Student: The target is an ester cyclase from Bradyrhizobium rifense.

Target sequence: MSWLCEPAAKRPRRRLGQRFYARRMTEIYKRCRRHSDNLDPRRTGGVTEMSTNLELFKAIVERGFSRGDVTVADDVCAETLVEHQYLTKTDLPGLQILKGQIADARQSIEDLTLTIEASVETDDTVWARCRATGVDPRSDKTVAIDVMDVCRFADGKLVEHWGVPDRFALLHQAGALAPPRK

Starting minibinder: SQEERARRFQAFMQERMQHREDVLAELDEALEASDDDDDAEELELLKEVFRQQYENLAKQARSFPKFVKREFQ

A model of the two together, with the target as the first chain:
Amino acid sequence: MSWLCEPAAKRPRRRLGQRFYARRMTEIYKRCRRHSDNLDPRRTGGVTEMSTNLELFKAIVERGFSRGDVTVADDVCAETLVEHQYLTKTDLPGLQILKGQIADARQSIEDLTLTIEASVETDDTVWARCRATGVDPRSDKTVAIDVMDVCRFADGKLVEHWGVPDRFALLHQAGALAPPRK
Amino acid sequence: SQEERARRFQAFMQERMQHREDVLAELDEALEASDDDDDAEELELLKEVFRQQYENLAKQARSFPKFVKREFQ
Repeated sequence: MSWLCEPAAKRPRRRLGQRFYARRMTEIYKRCRRHSDNLDPRRTGGVTEMSTNLELFKAIVERGFSRGDVTVADDVCAETLVEHQYLTKTDLPGLQILKGQIADARQSIEDLTLTIEASVETDDTVWARCRATGVDPRSDKTVAIDVMDVCRFADGKLVEHWGVPDRFALLHQAGALAPPRK
Repeated sequence: SQEERARRFQAFMQERMQHREDVLAELDEALEASDDDDDAEELELLKEVFRQQYENLAKQARSFPKFVKREFQ
């Protein structure tokens, strides 16, 4: 009786997270393309005034990533947005790519909160170090990683973005990478 | 100050670059420890993703604003 109730996990487990997280990162790239196609771009008419490039970036961070409002992309992004963060090239509009990134990030990290910890501005560019916090839904472990973002603006719209999330730290904190075998 | 914030940001980027070899080496160790062809294939893809990210970081560190190093203003 009790052995019937024991979990089947008595078998040696592969590092559950290695394969899972490698596939998860690949799936994020693939689904971002496909997910953007499926999103209905409905206008909410949120922000009536855009004051500075940093405030536009803050809207993406706070409304988008921290709250899940993908329609922030309609307010902030140019249709010509070029996204450099993904490995796979796509012809999708950049605002659809951003909507997919928000949705995928929030699926990957429960209760995702993204905050701007430091920023530097030039004439048309915001350089930001952000902190992403939340819970990995597979392991229930708390995660906290740094994300670098570089955002170029023209005519009050985001036109170019580079992102460098610390995915290595994320994999380690979630237990997705095996300890060294030596 | 603007200069101090820029200096700290540059230090942040440099710190992230310094871990590049450790990250790639740990992924290589995970690849060697893999006993599943599907895991190995996905680890190779992940390695390429990180390699691309480090290339992007290096390019951004080089193009970071020169006002960090002002001397004559």

Where do they meet?

Tutor: Two binder helices lie across the target's strand residues V120, W127 and M148, reaching D166, R167 and F168. All structures and binding effects here are computed, not measured. Mutations are always in the binder, and the partners they touch are the target's. The baseline is the best design so far.

Student: E26 touches F168 and hydrogen-bonds to H172, while L45 rests on T26. Does E26→Y with L45→E improve on the start?

Tutor: Yes, it is a predicted improvement and becomes the baseline. The binder shifts, and Y26 nestles against F20, Y21, R24 and M25, hydrogen-bonding to the A178 backbone. E45 has no lasting partner. A ring plausibly suits that greasy patch, though the mutations aren't separated.

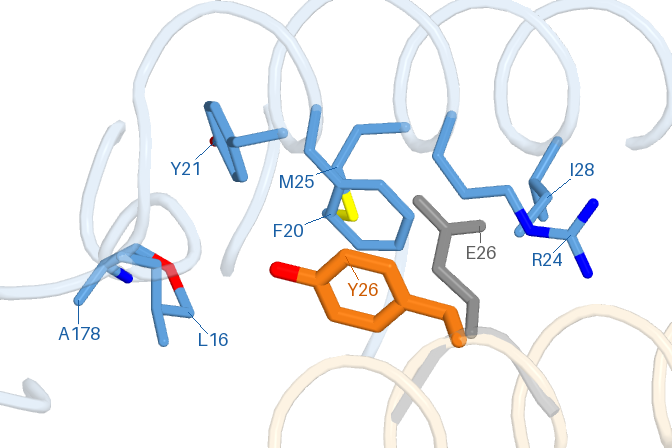
E26→Y, with the old side chain gray, the new one orange, and target residues including F20, Y21, R24 and M25 blue. The close-ups each come from a single predicted structure, whose polar contacts are dashed; the text follows the consensus of the predictions, so the two can differ.

Student: Y26 holds that patch, and Q53 touches V164 and hydrogen-bonds to the P165 backbone. How does Y26→Q with Q53→W alter the interaction?

Tutor: It is predicted to be greatly diminished, with no reliable pose. Losing the ring or crowding position 53 could each be responsible.

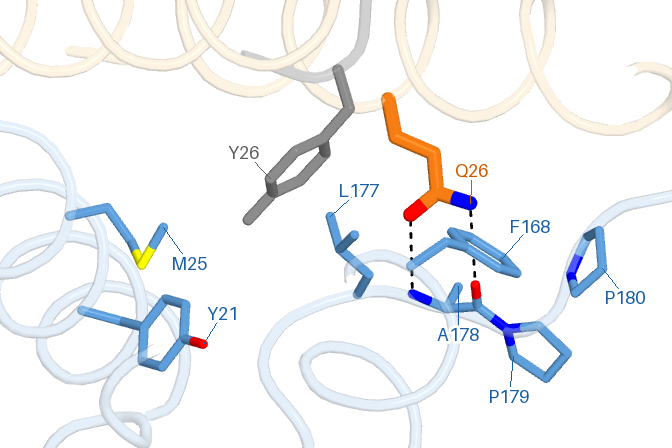
Y26→Q near target Y21, M25 and F168.

Student: A25 has no steady partner, and F64 lies on V120 and W127. Is binding tighter or looser with A25→E and F64→M?

Tutor: Much looser, the predictions say. The binder moves, with M64 touching W127, V150 and W162, and E25 still free. Flexible methionine may locate the helix less well than a ring.

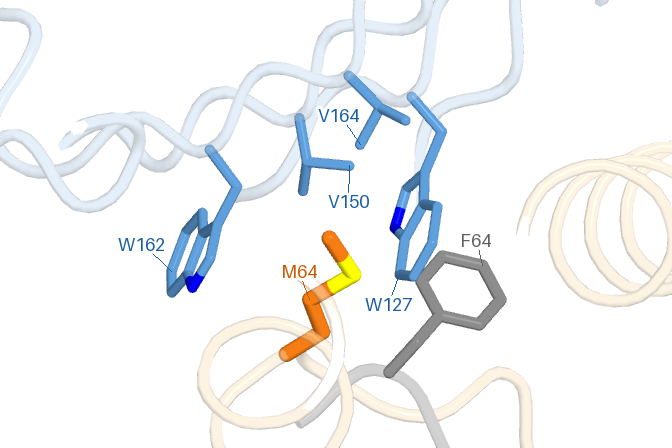
F64→M with target W127, V150 and W162.

Student: E15 touches H35, and R16 touches D166. Is E15→S with R16→H an improvement?

Tutor: No, it's a predicted step backward. S15 keeps H35, and H16 touches C32 and D166 and hydrogen-bonds to D146. Despite those additions, mostly neutral histidine may complement the acidic neighborhood less well than arginine.

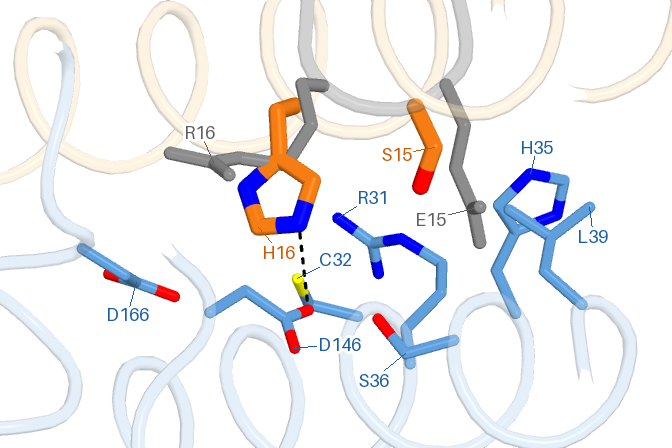
R16→H and E15→S near target C32, H35, D146 and D166.

Student: E42 grazes P12 and R13, and Q52 rests on L87. What do E42→D and Q52→G do?

Tutor: They leave the modelled interaction about the same, so the baseline stays. D42 forms a salt bridge with R13, while G52 just brushes Y86. Either both matter little or their effects cancel.

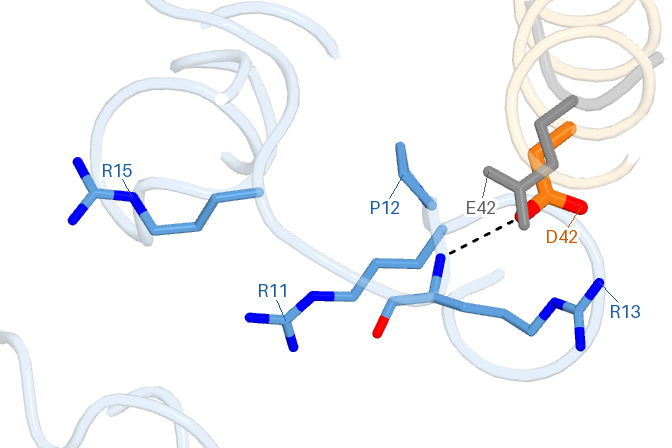
E42→D beside target P12 and R13.

Student: R16 sits against D166, and Q53 against V164 and P165. Tighter or looser with R16→W and Q53→M?

Tutor: Far looser in the prediction, which finds no convincing arrangement. Hydrophobic replacements remove both a charge beside D166 and a backbone hydrogen bond, and either loss could matter.

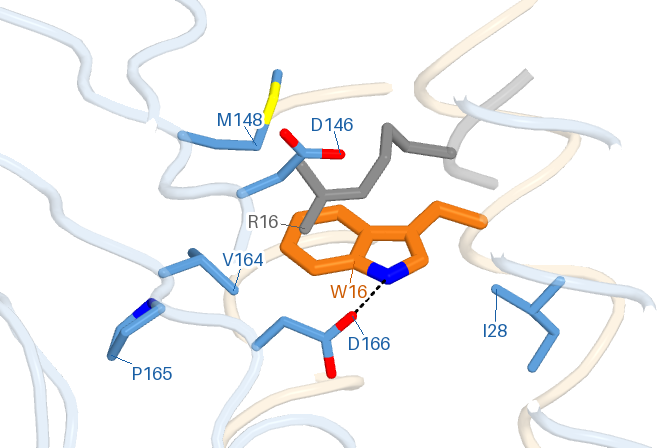
R16→W near target D146, M148 and D166.

Student: A25 is unpartnered, and loop residue D35 pairs with R181. Does A25→D with D35→Q help?

Tutor: No, it's predicted to be on par. Neither new residue holds a contact, but the binder's D39 picks up R14, perhaps compensating for the lost salt bridge.

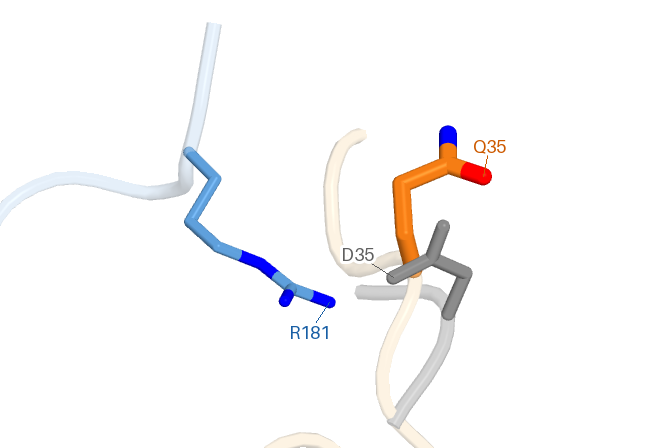
D35→Q with target R181.

Student: R5 hydrogen-bonds to the S119 backbone, and F9 sits among V120, W127, A128, R129 and M148. What follows from R5→A with F9→E?

Tutor: The computed interaction is sharply diminished. A5 skims V120, and E9 keeps only a salt bridge to R129. One charge pair probably cannot replace a ring covering so much nonpolar surface.

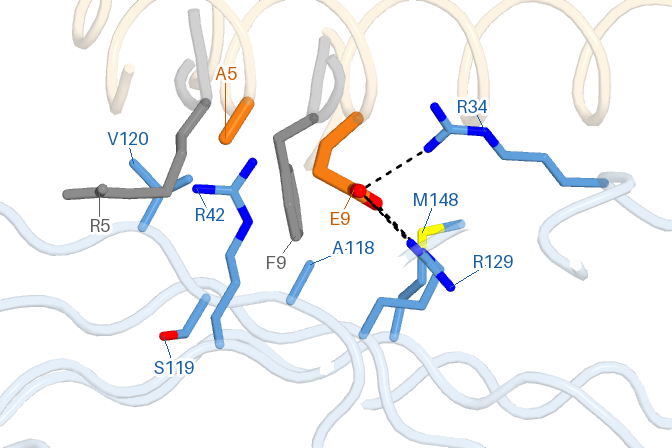
F9→E and R5→A near target S119, V120, R129 and M148.

Student: E42 brushes P12 and R13, while L57 lies on M148 and V164. How tightly does E42→A with L57→E bind?

Tutor: Much more loosely, by prediction, and no trustworthy pose emerges. I suspect the charge placed against two hydrophobic residues, since position 42 has little contact to lose.

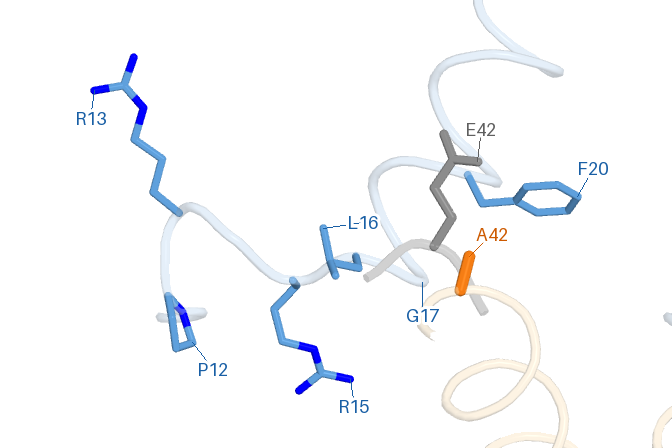
E42→A near target P12 and R13.

Student: R5 bonds to the S119 backbone, and V23 touches F168. Is R5→L with V23→I better?

Tutor: No, it's a large predicted step backward. L5 reaches V120 and I23 keeps F168, but the binder shifts, and its F9 and F64 both leave V120. That displacement may cost more than the new contact supplies.

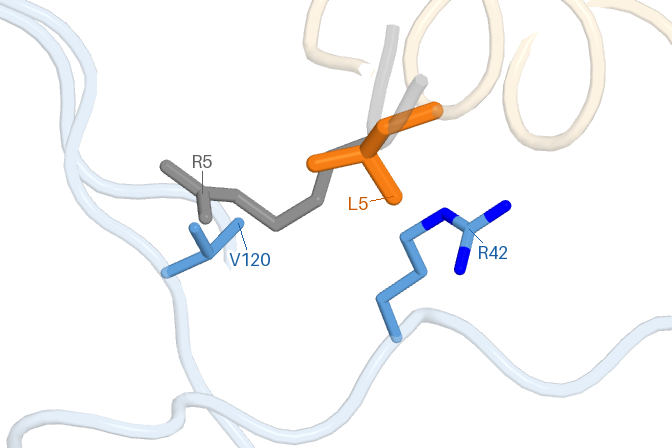
R5→L with target R42 and V120.

Student: E15 touches H35, and F50 lies against R167, F168 and L171. How do E15→R and F50→E change things?

Tutor: The predicted interaction is essentially unaltered. R15 has no stable partner, and E50 only grazes R167. The pose adjusts, with the binder's Y26 reaching F168 and its R20 bonding to the P165 backbone, which may offset the lost ring.

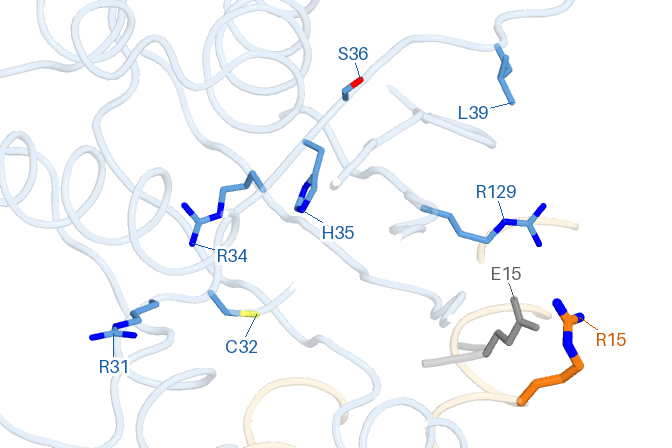
E15→R near target R31, H35 and L39.

Student: A25 is free, while Y26 has its patch and the A178 hydrogen bond. Tighter or looser with A25→V and Y26→F?

Tutor: Neither; it's expected to bind about as well. V25 brushes R24, and F26 lies on R24, M25 and I28. The ring seems to matter more than the hydroxyl.

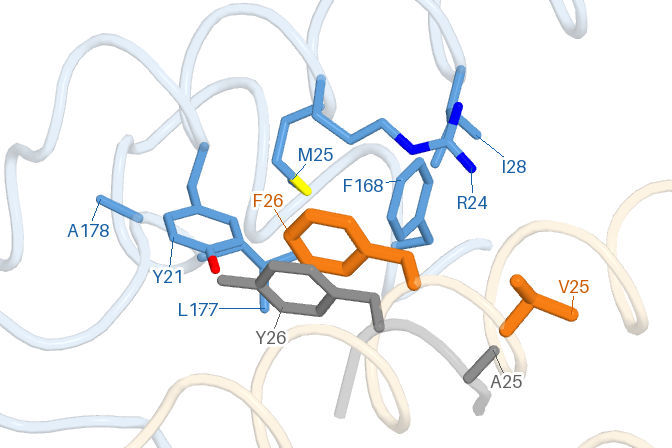
Y26→F and A25→V near target R24, M25 and I28.

Student: A33's backbone bonds to R181, and E42 skims P12 and R13. Is A33→E with E42→Q an improvement?

Tutor: No, the predictions put it level. E33 touches F20 and Q42 touches P12, suggesting that this edge tolerates different polar side chains.

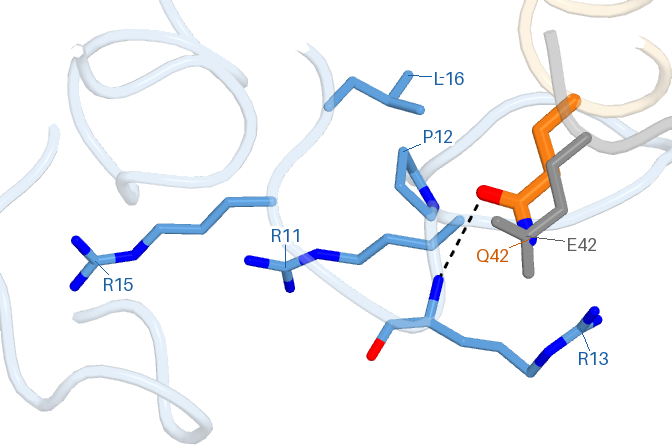
E42→Q beside target P12 and R13.

Student: F9 covers the patch around V120, W127 and M148, and V23 meets F168. What about F9→D with V23→L?

Tutor: The modelled interaction is severely diminished, without a dependable pose. As with glutamate, an acid at position 9 probably suits that surface badly, although L23 may contribute.

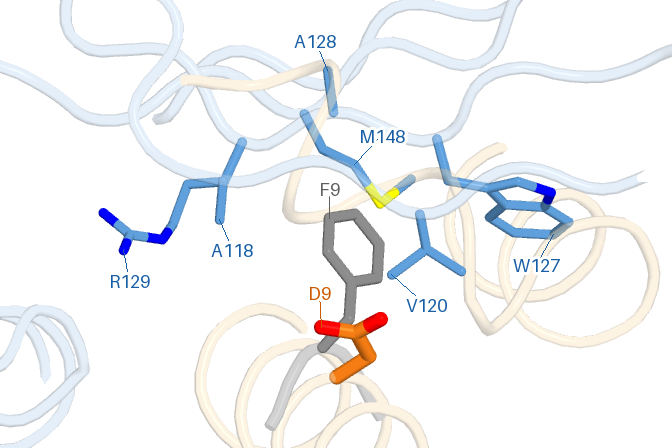
F9→D near target V120, W127, R129 and M148.

Student: Y26 contacts F20, Y21, R24 and M25, while D39 has no regular partner. Does Y26→R with D39→L bind more tightly?

Tutor: No, far more loosely as computed, with no credible placement. The target is rich in arginine here, so adding a positive charge while removing an acid and a ring is plausibly unfavorable.

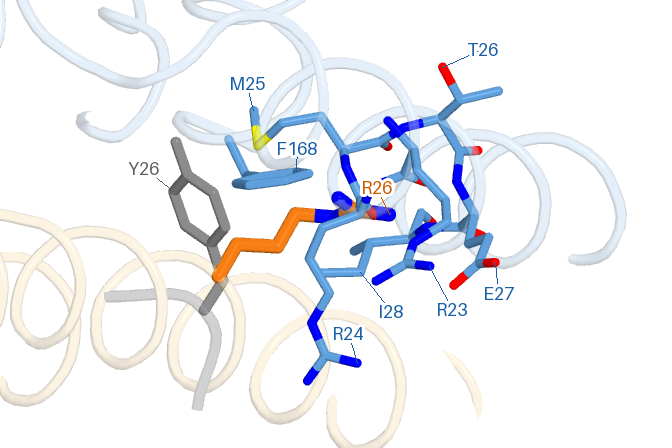
Y26→R near target R23, R24 and M25.

Student: V49 touches E6 and R167, and F67 rests on T122 and W127. Does V49→I with F67→W beat the baseline?

Tutor: Yes, it's a predicted improvement, and both mutations carry forward. I49 only brushes R167, while W67 covers V120 and T122. The binder's R16 also gains M148, and its H19 gains F168 and a hydrogen bond to D166. The larger ring may seat the helices better, but its effect isn't isolated.

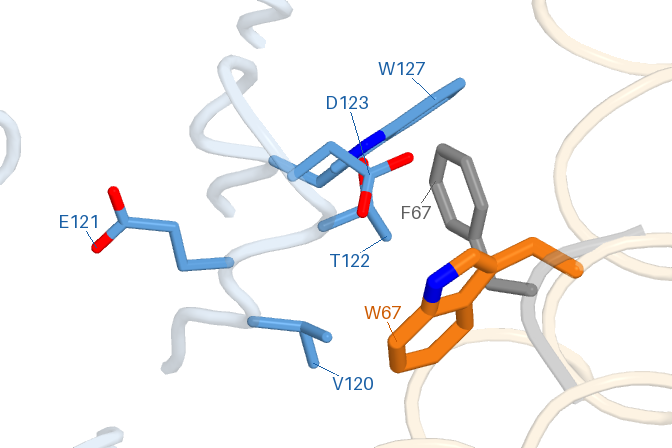
F67→W with target V120, T122 and W127.

Student: R8 grazes L39 and T44, and Q53 touches V164 and bonds to the P165 backbone. What do R8→A and Q53→L do?

Tutor: The predicted interaction is diminished. A8 loses contact, and L53 touches P165 and R167 but cannot make that hydrogen bond. The gains at binder positions 16 and 19 also vanish, so glutamine may help hold the alignment.

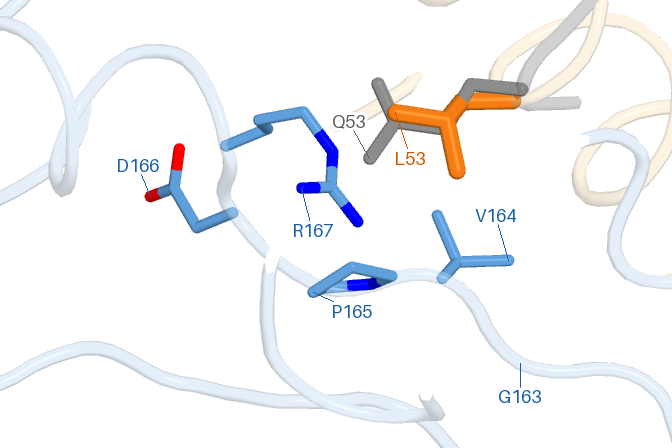
Q53→L near target V164, P165 and R167.

Student: A33 barely reaches R181, and W67 covers V120 and T122. Tighter or looser with A33→E and W67→Y?

Tutor: Looser, according to the prediction. E33 brushes F20, Y67 trades V120 for W127, and the binder's H19 loses its bond to D166. Since A33→E appeared tolerated earlier, the smaller ring is the likelier cause.

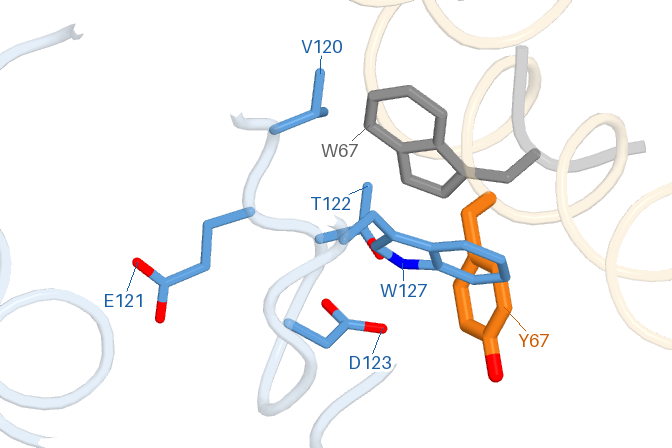
W67→Y with target V120, T122 and W127.

Student: Which design is best overall?

Tutor: The one carrying E26→Y, L45→E, V49→I and F67→W. It is predicted to bind far better than the start, with a confidently modelled interface.

Its sequence: SQEERARRFQAFMQERMQHREDVLAYLDEALEASDDDDDAEELEELKEIFRQQYENLAKQARSFPKWVKREFQ

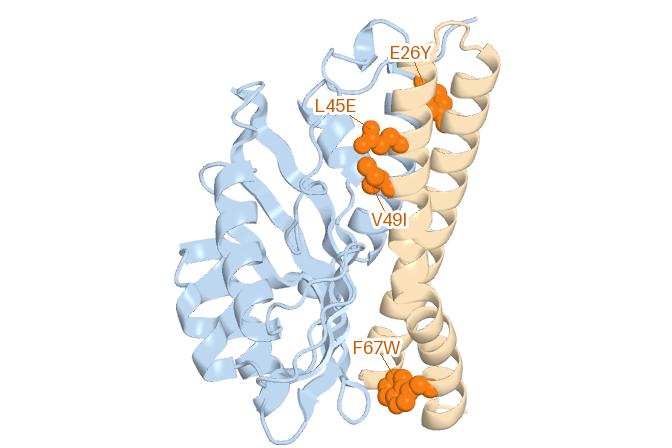
The whole final complex, with the target pale blue, the binder pale orange and the mutated side chains as orange spheres.

Student: So what does this target want from a binder?

Tutor: Mutations came in pairs, so single-position lessons are inferences. The predictions favor hydrophobic coverage of the target's strands: the binder's F9 and L57 around M148, and its F64 and W67 on V120 and T122. They also favor an aromatic ring at position 26, against the target's R24, M25 and I28.

Polar side chains suit the region between, with the binder's R16 and H19 meeting D166 and its Q53 bonding to the P165 backbone. Binder positions 25, 35 and 42 look more forgiving. The predictions argue against acids at 9 or 57, hydrophobic replacements at 16 or 53, and giving up R5 or the rings at 26 and 64.